Side-chain swaps in a nanobody designed against 5-hydroxyisourate hydrolase

Target, 5-hydroxyisourate hydrolase: MGLSTHVLDTMHGGPAAGMEVALFTTEGDAATLVRRFTLNADGRSDGPLYDNSTLKTGTYRLVFDVAGYFKARGVALPEPNFLNKVSLDFGVAHADQHYHVPLLVSPWSYSTYRGS

Starting nanobody (VHH): EVQLLESGGGLVQPGGSLRLSCAASGFTVEDYMMSWVRQAPGKGPEWVSGIPGDGGRTYYADSVQGRFTISRDNSKNTLYLQMNSLRAEDTAVYYCARLDPDGSGGSGLWGFFGSRGQGTLVTVSS

Predicted starting complex, target first:
Amino acid sequence: MGLSTHVLDTMHGGPAAGMEVALFTTEGDAATLVRRFTLNADGRSDGPLYDNSTLKTGTYRLVFDVAGYFKARGVALPEPNFLNKVSLDFGVAHADQHYHVPLLVSPWSYSTYRGS
Amino acid sequence: EVQLLESGGGLVQPGGSLRLSCAASGFTVEDYMMSWVRQAPGKGPEWVSGIPGDGGRTYYADSVQGRFTISRDNSKNTLYLQMNSLRAEDTAVYYCARLDPDGSGGSGLWGFFGSRGQGTLVTVSS
Repeated sequence: MGLSTHVLDTMHGGPAAGMEVALFTTEGDAATLVRRFTLNADGRSDGPLYDNSTLKTGTYRLVFDVAGYFKARGVALPEPNFLNKVSLDFGVAHADQHYHVPLLVSPWSYSTYRGS
Repeated sequence: EVQLLESGGGLVQPGGSLRLSCAASGFTVEDYMMSWVRQAPGKGPEWVSGIPGDGGRTYYADSVQGRFTISRDNSKNTLYLQMNSLRAEDTAVYYCARLDPDGSGGSGLWGFFGSRGQGTLVTVSS
């Protein structure tokens, strides 16, 4: 349970099932892909992105394909889309803690916060 | 302990209005993202509206945008949902819910929320 994410589709009021997500480690301007995954029916990955024993201190980026998700749901979006991909750059200062990185998103806005 | 108590539901005609209340105890509502979630009979739950703890902008599902208004009164530790221009499809049990800060919840929509009340029934019928 070292790193997790959870996406709520605030337009339709439910989990963002099927959204494509990419996780990176970052150093300066460089980013290294760790994995790509598709959110399941609960709006989560199918397992932890890291567990407590593999999460490391450092900086990370999650990239959410928001426009792709809403287009797949049949939402008519302008061209170019207001939100295309949403990137969250965050830091892990304490590798022995759990980091939960949720996204609440519509085609026009998003919010995130660190859970406790 | 965290407790949430919804009230204000009832029978109303289409086009009418209701104001729901949610009295919270065991935590401070302004410290959390608070939401209203509804569940129509025989249907899955649907997130309706949310208000962030820091007083930022409020959020609404497309189905209620422009008709419902979420608000809170921090001095009373109480969340509200003003529902105007009600329609038959708004018939549901309405729950006040606190977003789960740990992401440890269960499946589906309810997995986003660590705490919710017992709900208050809103019936929109002529």

Residues are numbered sequentially along each chain, not by an antibody scheme. All structures and binding outcomes described here were computed, and none was measured.

The site combined target strand residues H6 to L8, G13, P15, L104 and S111 with loops bearing T10, M11, D42, R44 and the C-terminal stretch from Y113 to S116. The starting binder met it largely through CDR3, joined by M33 of CDR1 and Y59 of CDR2. In the binder's framework, W47 lay against target L8, T10 and G13, and D62 against target M11.

The first step combined D102E and G108A in CDR3. Binder D102 had hydrogen-bonded to target S116, and the backbone of G108 to target D42. The variant was predicted to be a far worse binder than the starting design, which remained the running best. No reliable pose emerged. The longer acid or the added methyl group may have disturbed those bonds, but the two effects could not be separated.

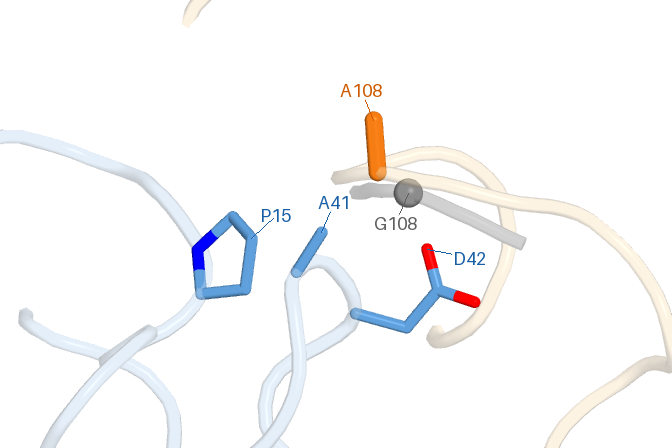
G108A is shown with the old residue in gray, the new side chain in orange and target P15, A41 and D42 in blue. Throughout, dashed lines are the polar contacts of just the one model drawn; the text counts only contacts that most of the models share.

F112S replaced a CDR3 ring that rested on target H6, V7, L8 and P15. With this swap, the binder held the target far less firmly in the model and had no dependable placement. Serine was probably too small and polar to cover this largely nonpolar patch.

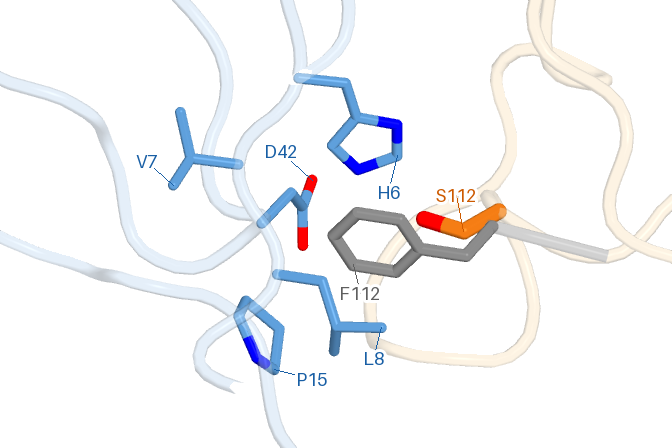
F112S is laid onto the earlier pose beside target H6, V7, L8 and P15.

Y59V and G111I came next. Binder Y59 had hydrogen-bonded to target S111, and the backbone of binder G111 to target R44. The variant's predicted hold was much weaker, and its position was uncertain. Valine lacks the tyrosine hydroxyl, and isoleucine restricts a backbone that glycine leaves free, so either could have been responsible.

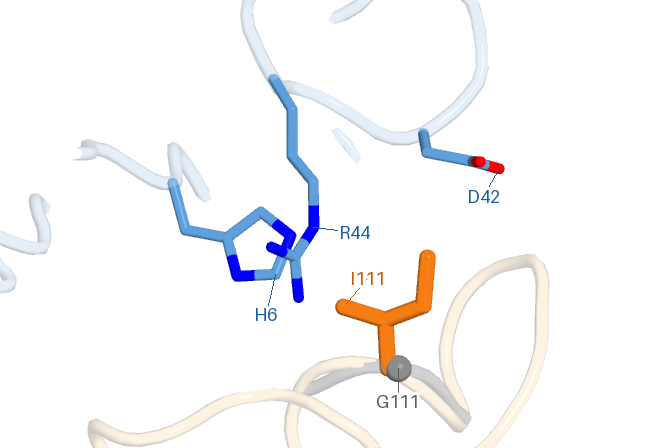
G111I is shown with target H6, D42 and R44.

L99D put an acid in place of a CDR3 leucine that lay against target Y113. The computed affinity exceeded that of the running best, and the swap was carried forward. D99 still touched target Y113, now joined by binder M33. Binder P101 gained contact with target S116, and binder D102 a backbone hydrogen bond to target H98. The benefit may have come from the neighbouring residues settling more closely around the target's C-terminus.

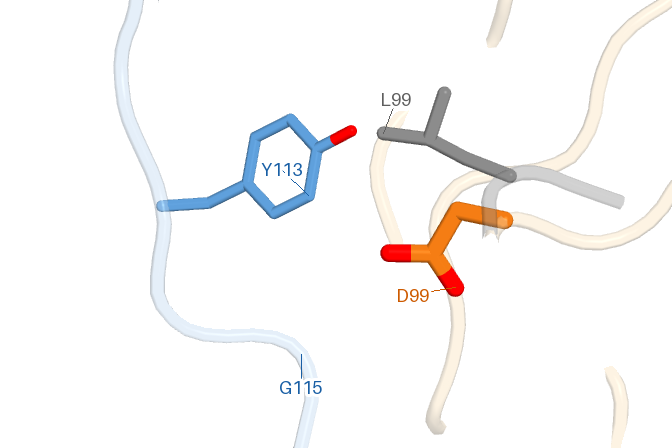
L99D is shown with target Y113 and G115.

P101F changed the CDR3 proline that sat against target G115 and S116. The variant was modelled as a far worse binder than the running best. It gave no trustworthy pose, so contacts could not explain the loss. Possibly the loop, as then positioned, could not accommodate the phenyl ring.

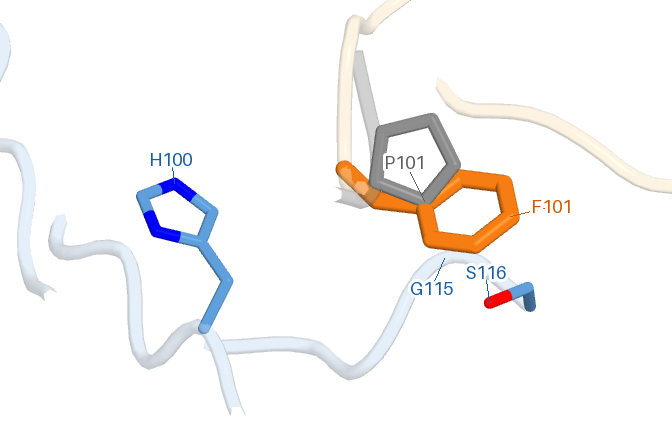
P101F is laid onto the earlier pose beside target H100, G115 and S116.

F112L exchanged the ring covering target H6, V7, L8 and P15 for a branched aliphatic group. With it, the binder was predicted to hold the target less firmly. Leucine touched target H6 and R44 but left V7, L8 and P15, and binder D102 lost its bond to target H98. Hydrophobicity alone seemed insufficient without the reach and flat face of phenylalanine.

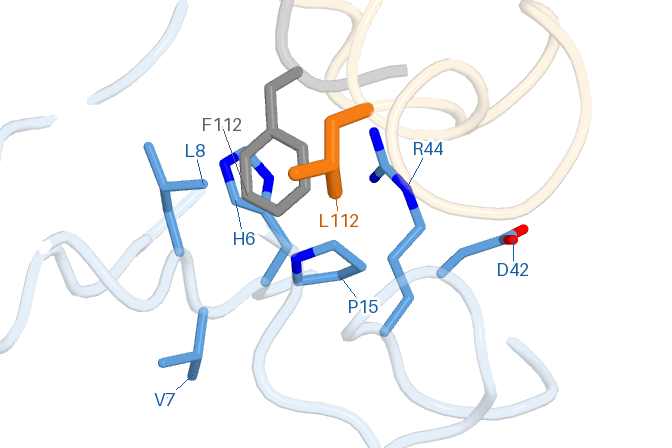
F112L is shown with target H6, V7, L8, P15 and R44.

G105W and G106D replaced two CDR3 glycines whose backbones both hydrogen-bonded to target R44. In this variant, the modelled hold was weaker. Neither new residue kept a persistent contact with the target, even though aspartate could in principle pair with arginine. The glycines probably allowed a turn that presented the binder's main chain to target R44.

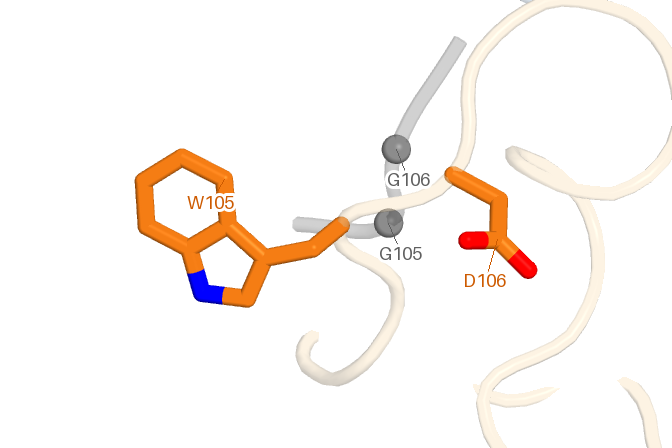
G105W and G106D are shown with the old binder laid onto the new pose and no target residue near enough to draw.

G103F was paired with G106E in the same loop. Binder G103 had only grazed target R44 and H100, while G106 made its backbone bond to target R44. The expected affinity trailed that of the running best. F103 merely brushed target R44, and E106 traded the bond for a faint contact with target D42. Larger side chains apparently added little here, and bringing two acids together may have been unfavorable.

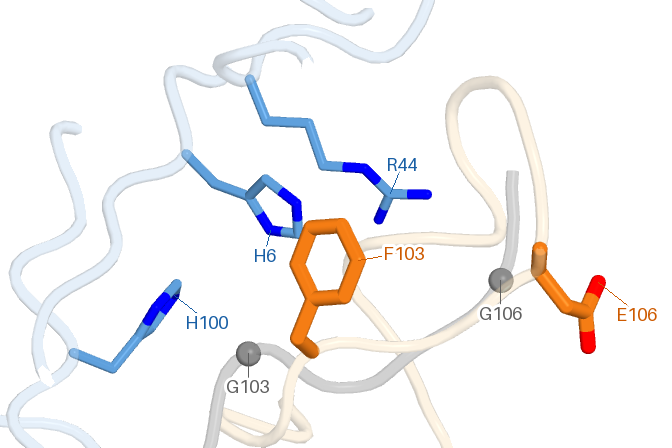
G103F and G106E are shown with target H6, R44 and H100.

S107Y enlarged a CDR3 serine that lay at the fringe of target D42 and R44. The variant was a worse predicted binder than the running best. Tyrosine only skimmed target D42, while binder L109 gained contact with target P15 and binder P101 lost target G115. The ring seemed to disturb the loop without finding a surface of its own.

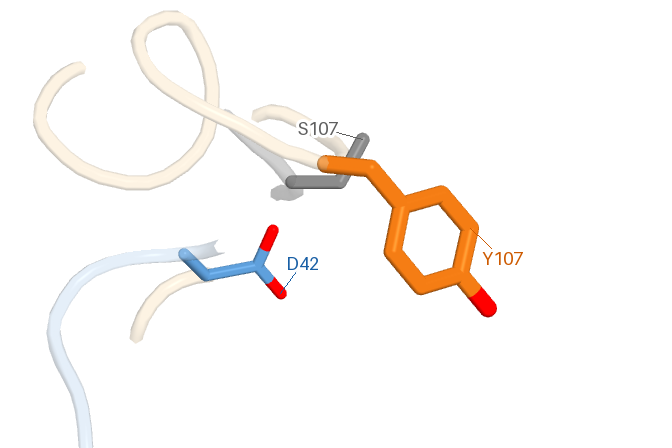
S107Y is shown with target D42.

D31L altered a CDR1 residue that had no lasting contact with the target. With this swap, the binder was computed to hold the target less firmly. Leucine scarcely reached target S116. Some contacts formed elsewhere, but binder D99 and P101 came away from target Y113 and G115, respectively, suggesting an indirect loosening around the target's C-terminus.

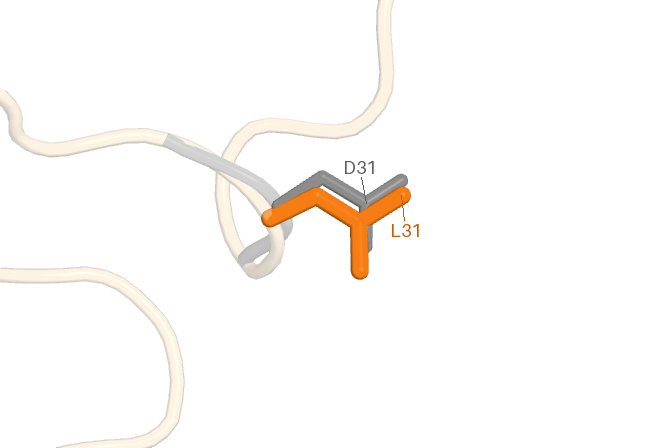
D31L is shown with the old binder laid onto the new pose and no target residue within drawing distance.

M33L was then combined with F112L. Binder M33 had rested on target L104 and Y113, and F112 on target H6, V7, L8 and P15. The predicted hold was far weaker, with no well-defined complex. Because F112L alone had cost less, losing the flexible, unbranched methionine probably added to the damage.

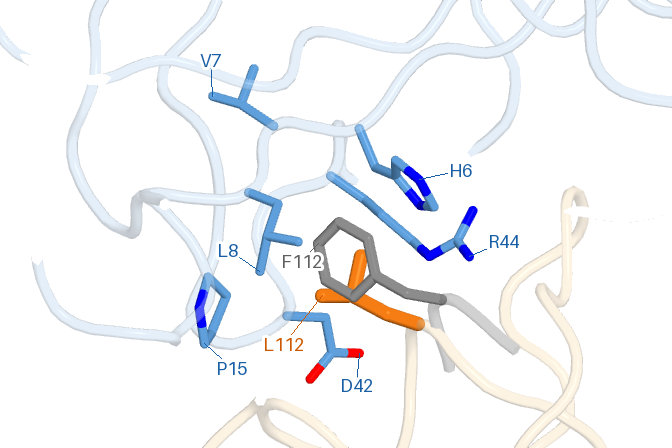
F112L, one swap of the pair, is shown with target H6, V7, L8 and P15.

Another step joined P52I in CDR2 with P101Y. Binder P52 had made no consistent contact, and P101 lay against target G115 and S116. The predicted affinity exceeded that of the running best, and both swaps were kept alongside L99D. The pose shifted, and I52 met target Y113. Y101 lay against target H98, H100 and S116, with backbone hydrogen bonds to target R44 and S116. Binder D99 now hydrogen-bonded to target H6 and Y113, although binder D62 lost its main-chain bond to target M11. Broader packing at both swapped positions plausibly helped, but this step could not divide the credit. The contrast with P101F might reflect the hydroxyl, the accompanying isoleucine or the shifted pose.

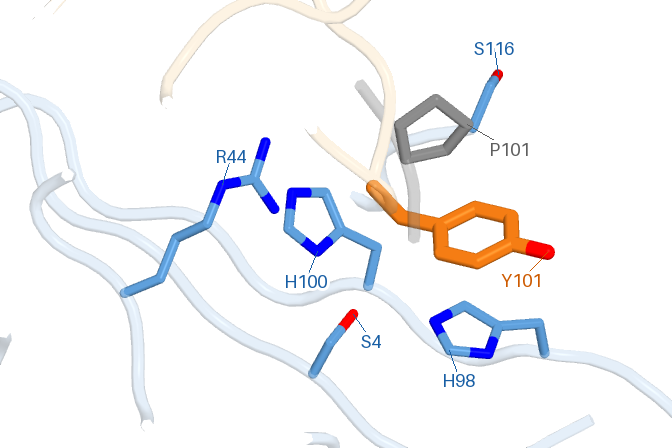
P101Y is shown with target R44, H98, H100 and S116, with the old binder laid onto the new pose.

Y101F and F112L followed. Binder Y101 had the contacts just described, while F112 now covered target H6, V7 and L8 and made a backbone bond to target R44. The variant was a worse binder than the running best in the model. F101 kept the tyrosine's packing but lost the main-chain bond to target S116, and L112 touched only target H6 and P15. Since F112L had been unfavorable alone, the loss could not be assigned to the missing hydroxyl.

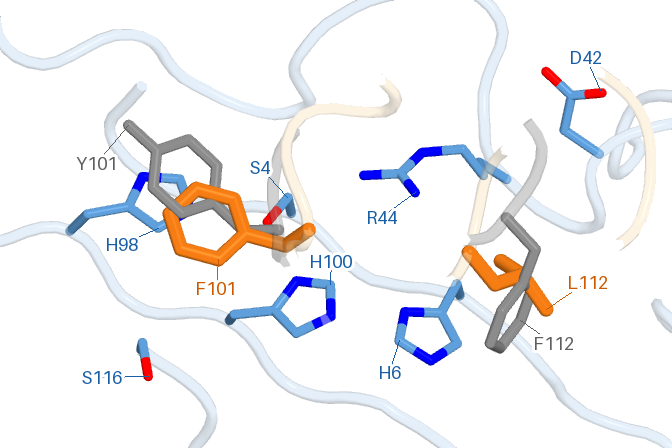
Y101F and F112L are shown with target H6, R44, H98, H100 and S116.

I52W and F112E replaced the isoleucine on target Y113 and the ring on target H6, V7 and L8. With both, the binder was expected to hold the target far less firmly, and it could not be placed reliably. Burying a charge on the nonpolar patch was a likely cost, though tryptophan may also have crowded target Y113.

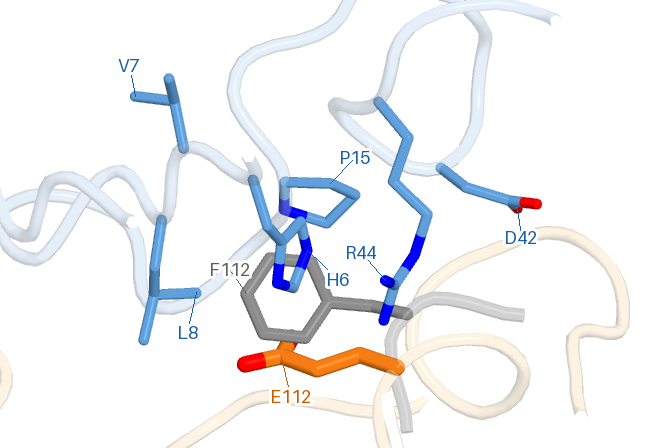
F112E is shown with target H6, V7, L8, P15, D42 and R44.

I52K and F112Y changed the same two residues, which faced target Y113 and the target's H6 to L8 strand. The computed hold was far weaker. Yet K52 touched target Y113 and hydrogen-bonded to the backbone of target T112, while binder Y112 covered the patch and bonded to the backbones of target V7 and D42. Binder Y101 lost its main-chain bond to target S116, but the contacts hardly explained so large a drop. Stripping water from an amine or a hydroxyl may have cost more than the new bonds returned.

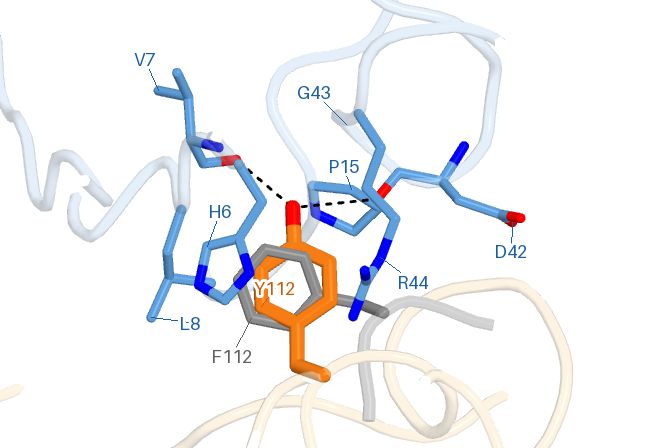
F112Y is shown with target H6, V7, L8, P15 and D42.

D99E lengthened the acid that hydrogen-bonded to target H6 and Y113. The modelled affinity surpassed that of the running best, and the swap was retained. E99 gave up target H6, but both bonded to and lay against target Y113, and it reached the backbone of target S116 with another hydrogen bond. Binder F112 regained target P15, and binder D62 formed a main-chain bond with target T10, while a few other contacts lapsed. The extra methylene probably let the carboxylate span the target's C-terminal residues more comfortably.

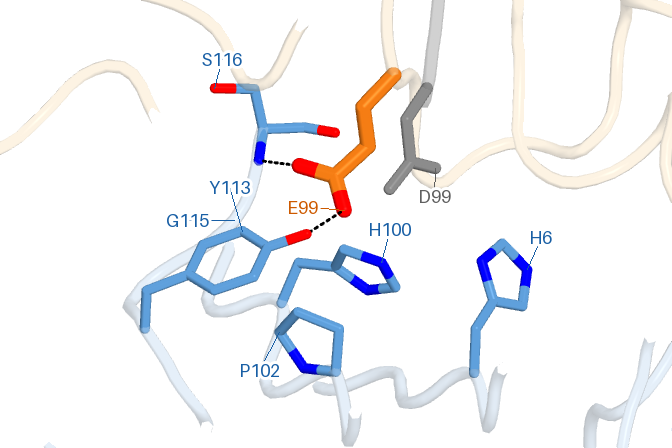
D99E is shown with target H6, Y113, G115 and S116.

E99F put an aromatic ring in place of the glutamate linking target Y113 and S116. The variant was predicted to be a far worse binder than the running best. F99 pressed against target P102, L104 and Y113 and made a backbone bond to Y113, but the carboxylate's bonds were gone, and binder Y59 no longer packed against target L104 and S111. As with L99D, the position seemed to favor an acid over a hydrophobic group.

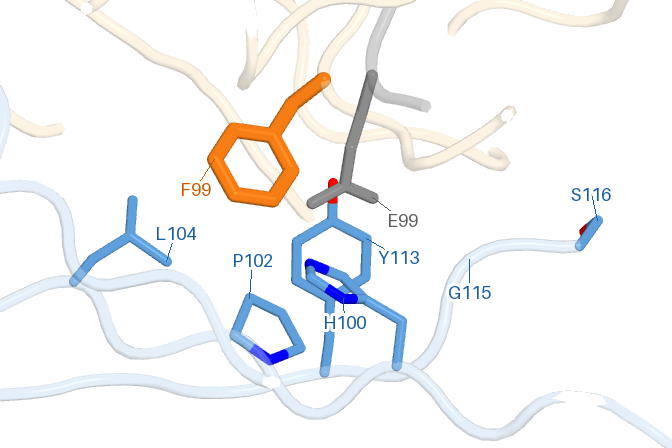
E99F is shown with target P102, L104, Y113 and S116.

Y101P restored the original proline where tyrosine lay against target H98, H100 and S116. With it, the binder held the target less firmly in the prediction. Proline kept contact with target H100 and S116 and the backbone bond to target R44, but lost target H98 and the main-chain bond to S116. This single reversion suggested that tyrosine contributed in its own right in this background.

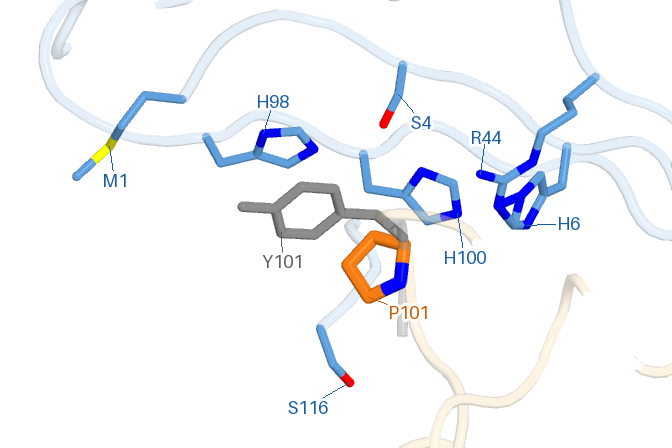
Y101P is shown with target R44, H98, H100 and S116.

The best design overall carried P52I, L99E and P101Y. It was predicted to bind far better than the starting nanobody, and its interface was modelled with confidence.

Final sequence: EVQLLESGGGLVQPGGSLRLSCAASGFTVEDYMMSWVRQAPGKGPEWVSGIIGDGGRTYYADSVQGRFTISRDNSKNTLYLQMNSLRAEDTAVYYCAREDYDGSGGSGLWGFFGSRGQGTLVTVSS

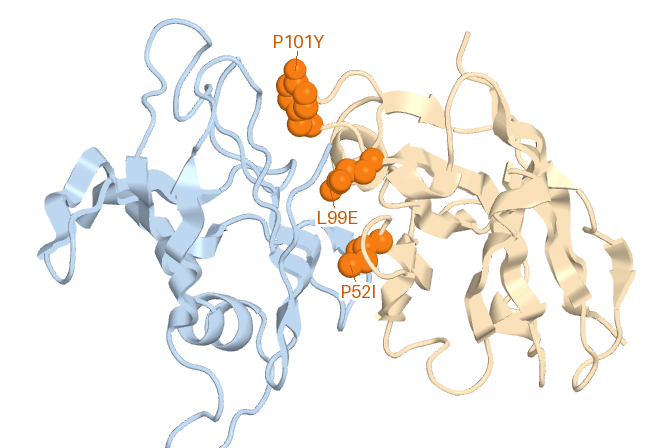
The whole final complex is shown with the target in pale blue, the binder in pale orange and the side chains changed by P52I, L99E and P101Y as orange spheres.

Against this target, the predictions favored three CDR3 anchors: phenylalanine at 112 on target H6, V7, L8 and P15; an acid at 99, preferably glutamate, bonding to target Y113 and S116; and tyrosine at 101 against target H98, H100 and S116. That tyrosine was only tested alongside a swap at binder position 52, where isoleucine joined binder M33 on target Y113. Binder Y59 covered target L104 and S111, and framework W47 and D62, never varied, met the target stretch from L8 to G13.

The predictions also favored keeping small residues in the binder's glycine-rich stretch from 103 to 108 and at 111, where the main chain engaged target D42 and R44, although most of that evidence came from paired swaps. They disfavored bulk in that stretch, hydrophobic groups at binder position 99, leucine at 31, and smaller or more polar residues at 112. Added contacts did not reliably improve predicted binding when the side chain's chemistry was poorly matched to the surface beneath it.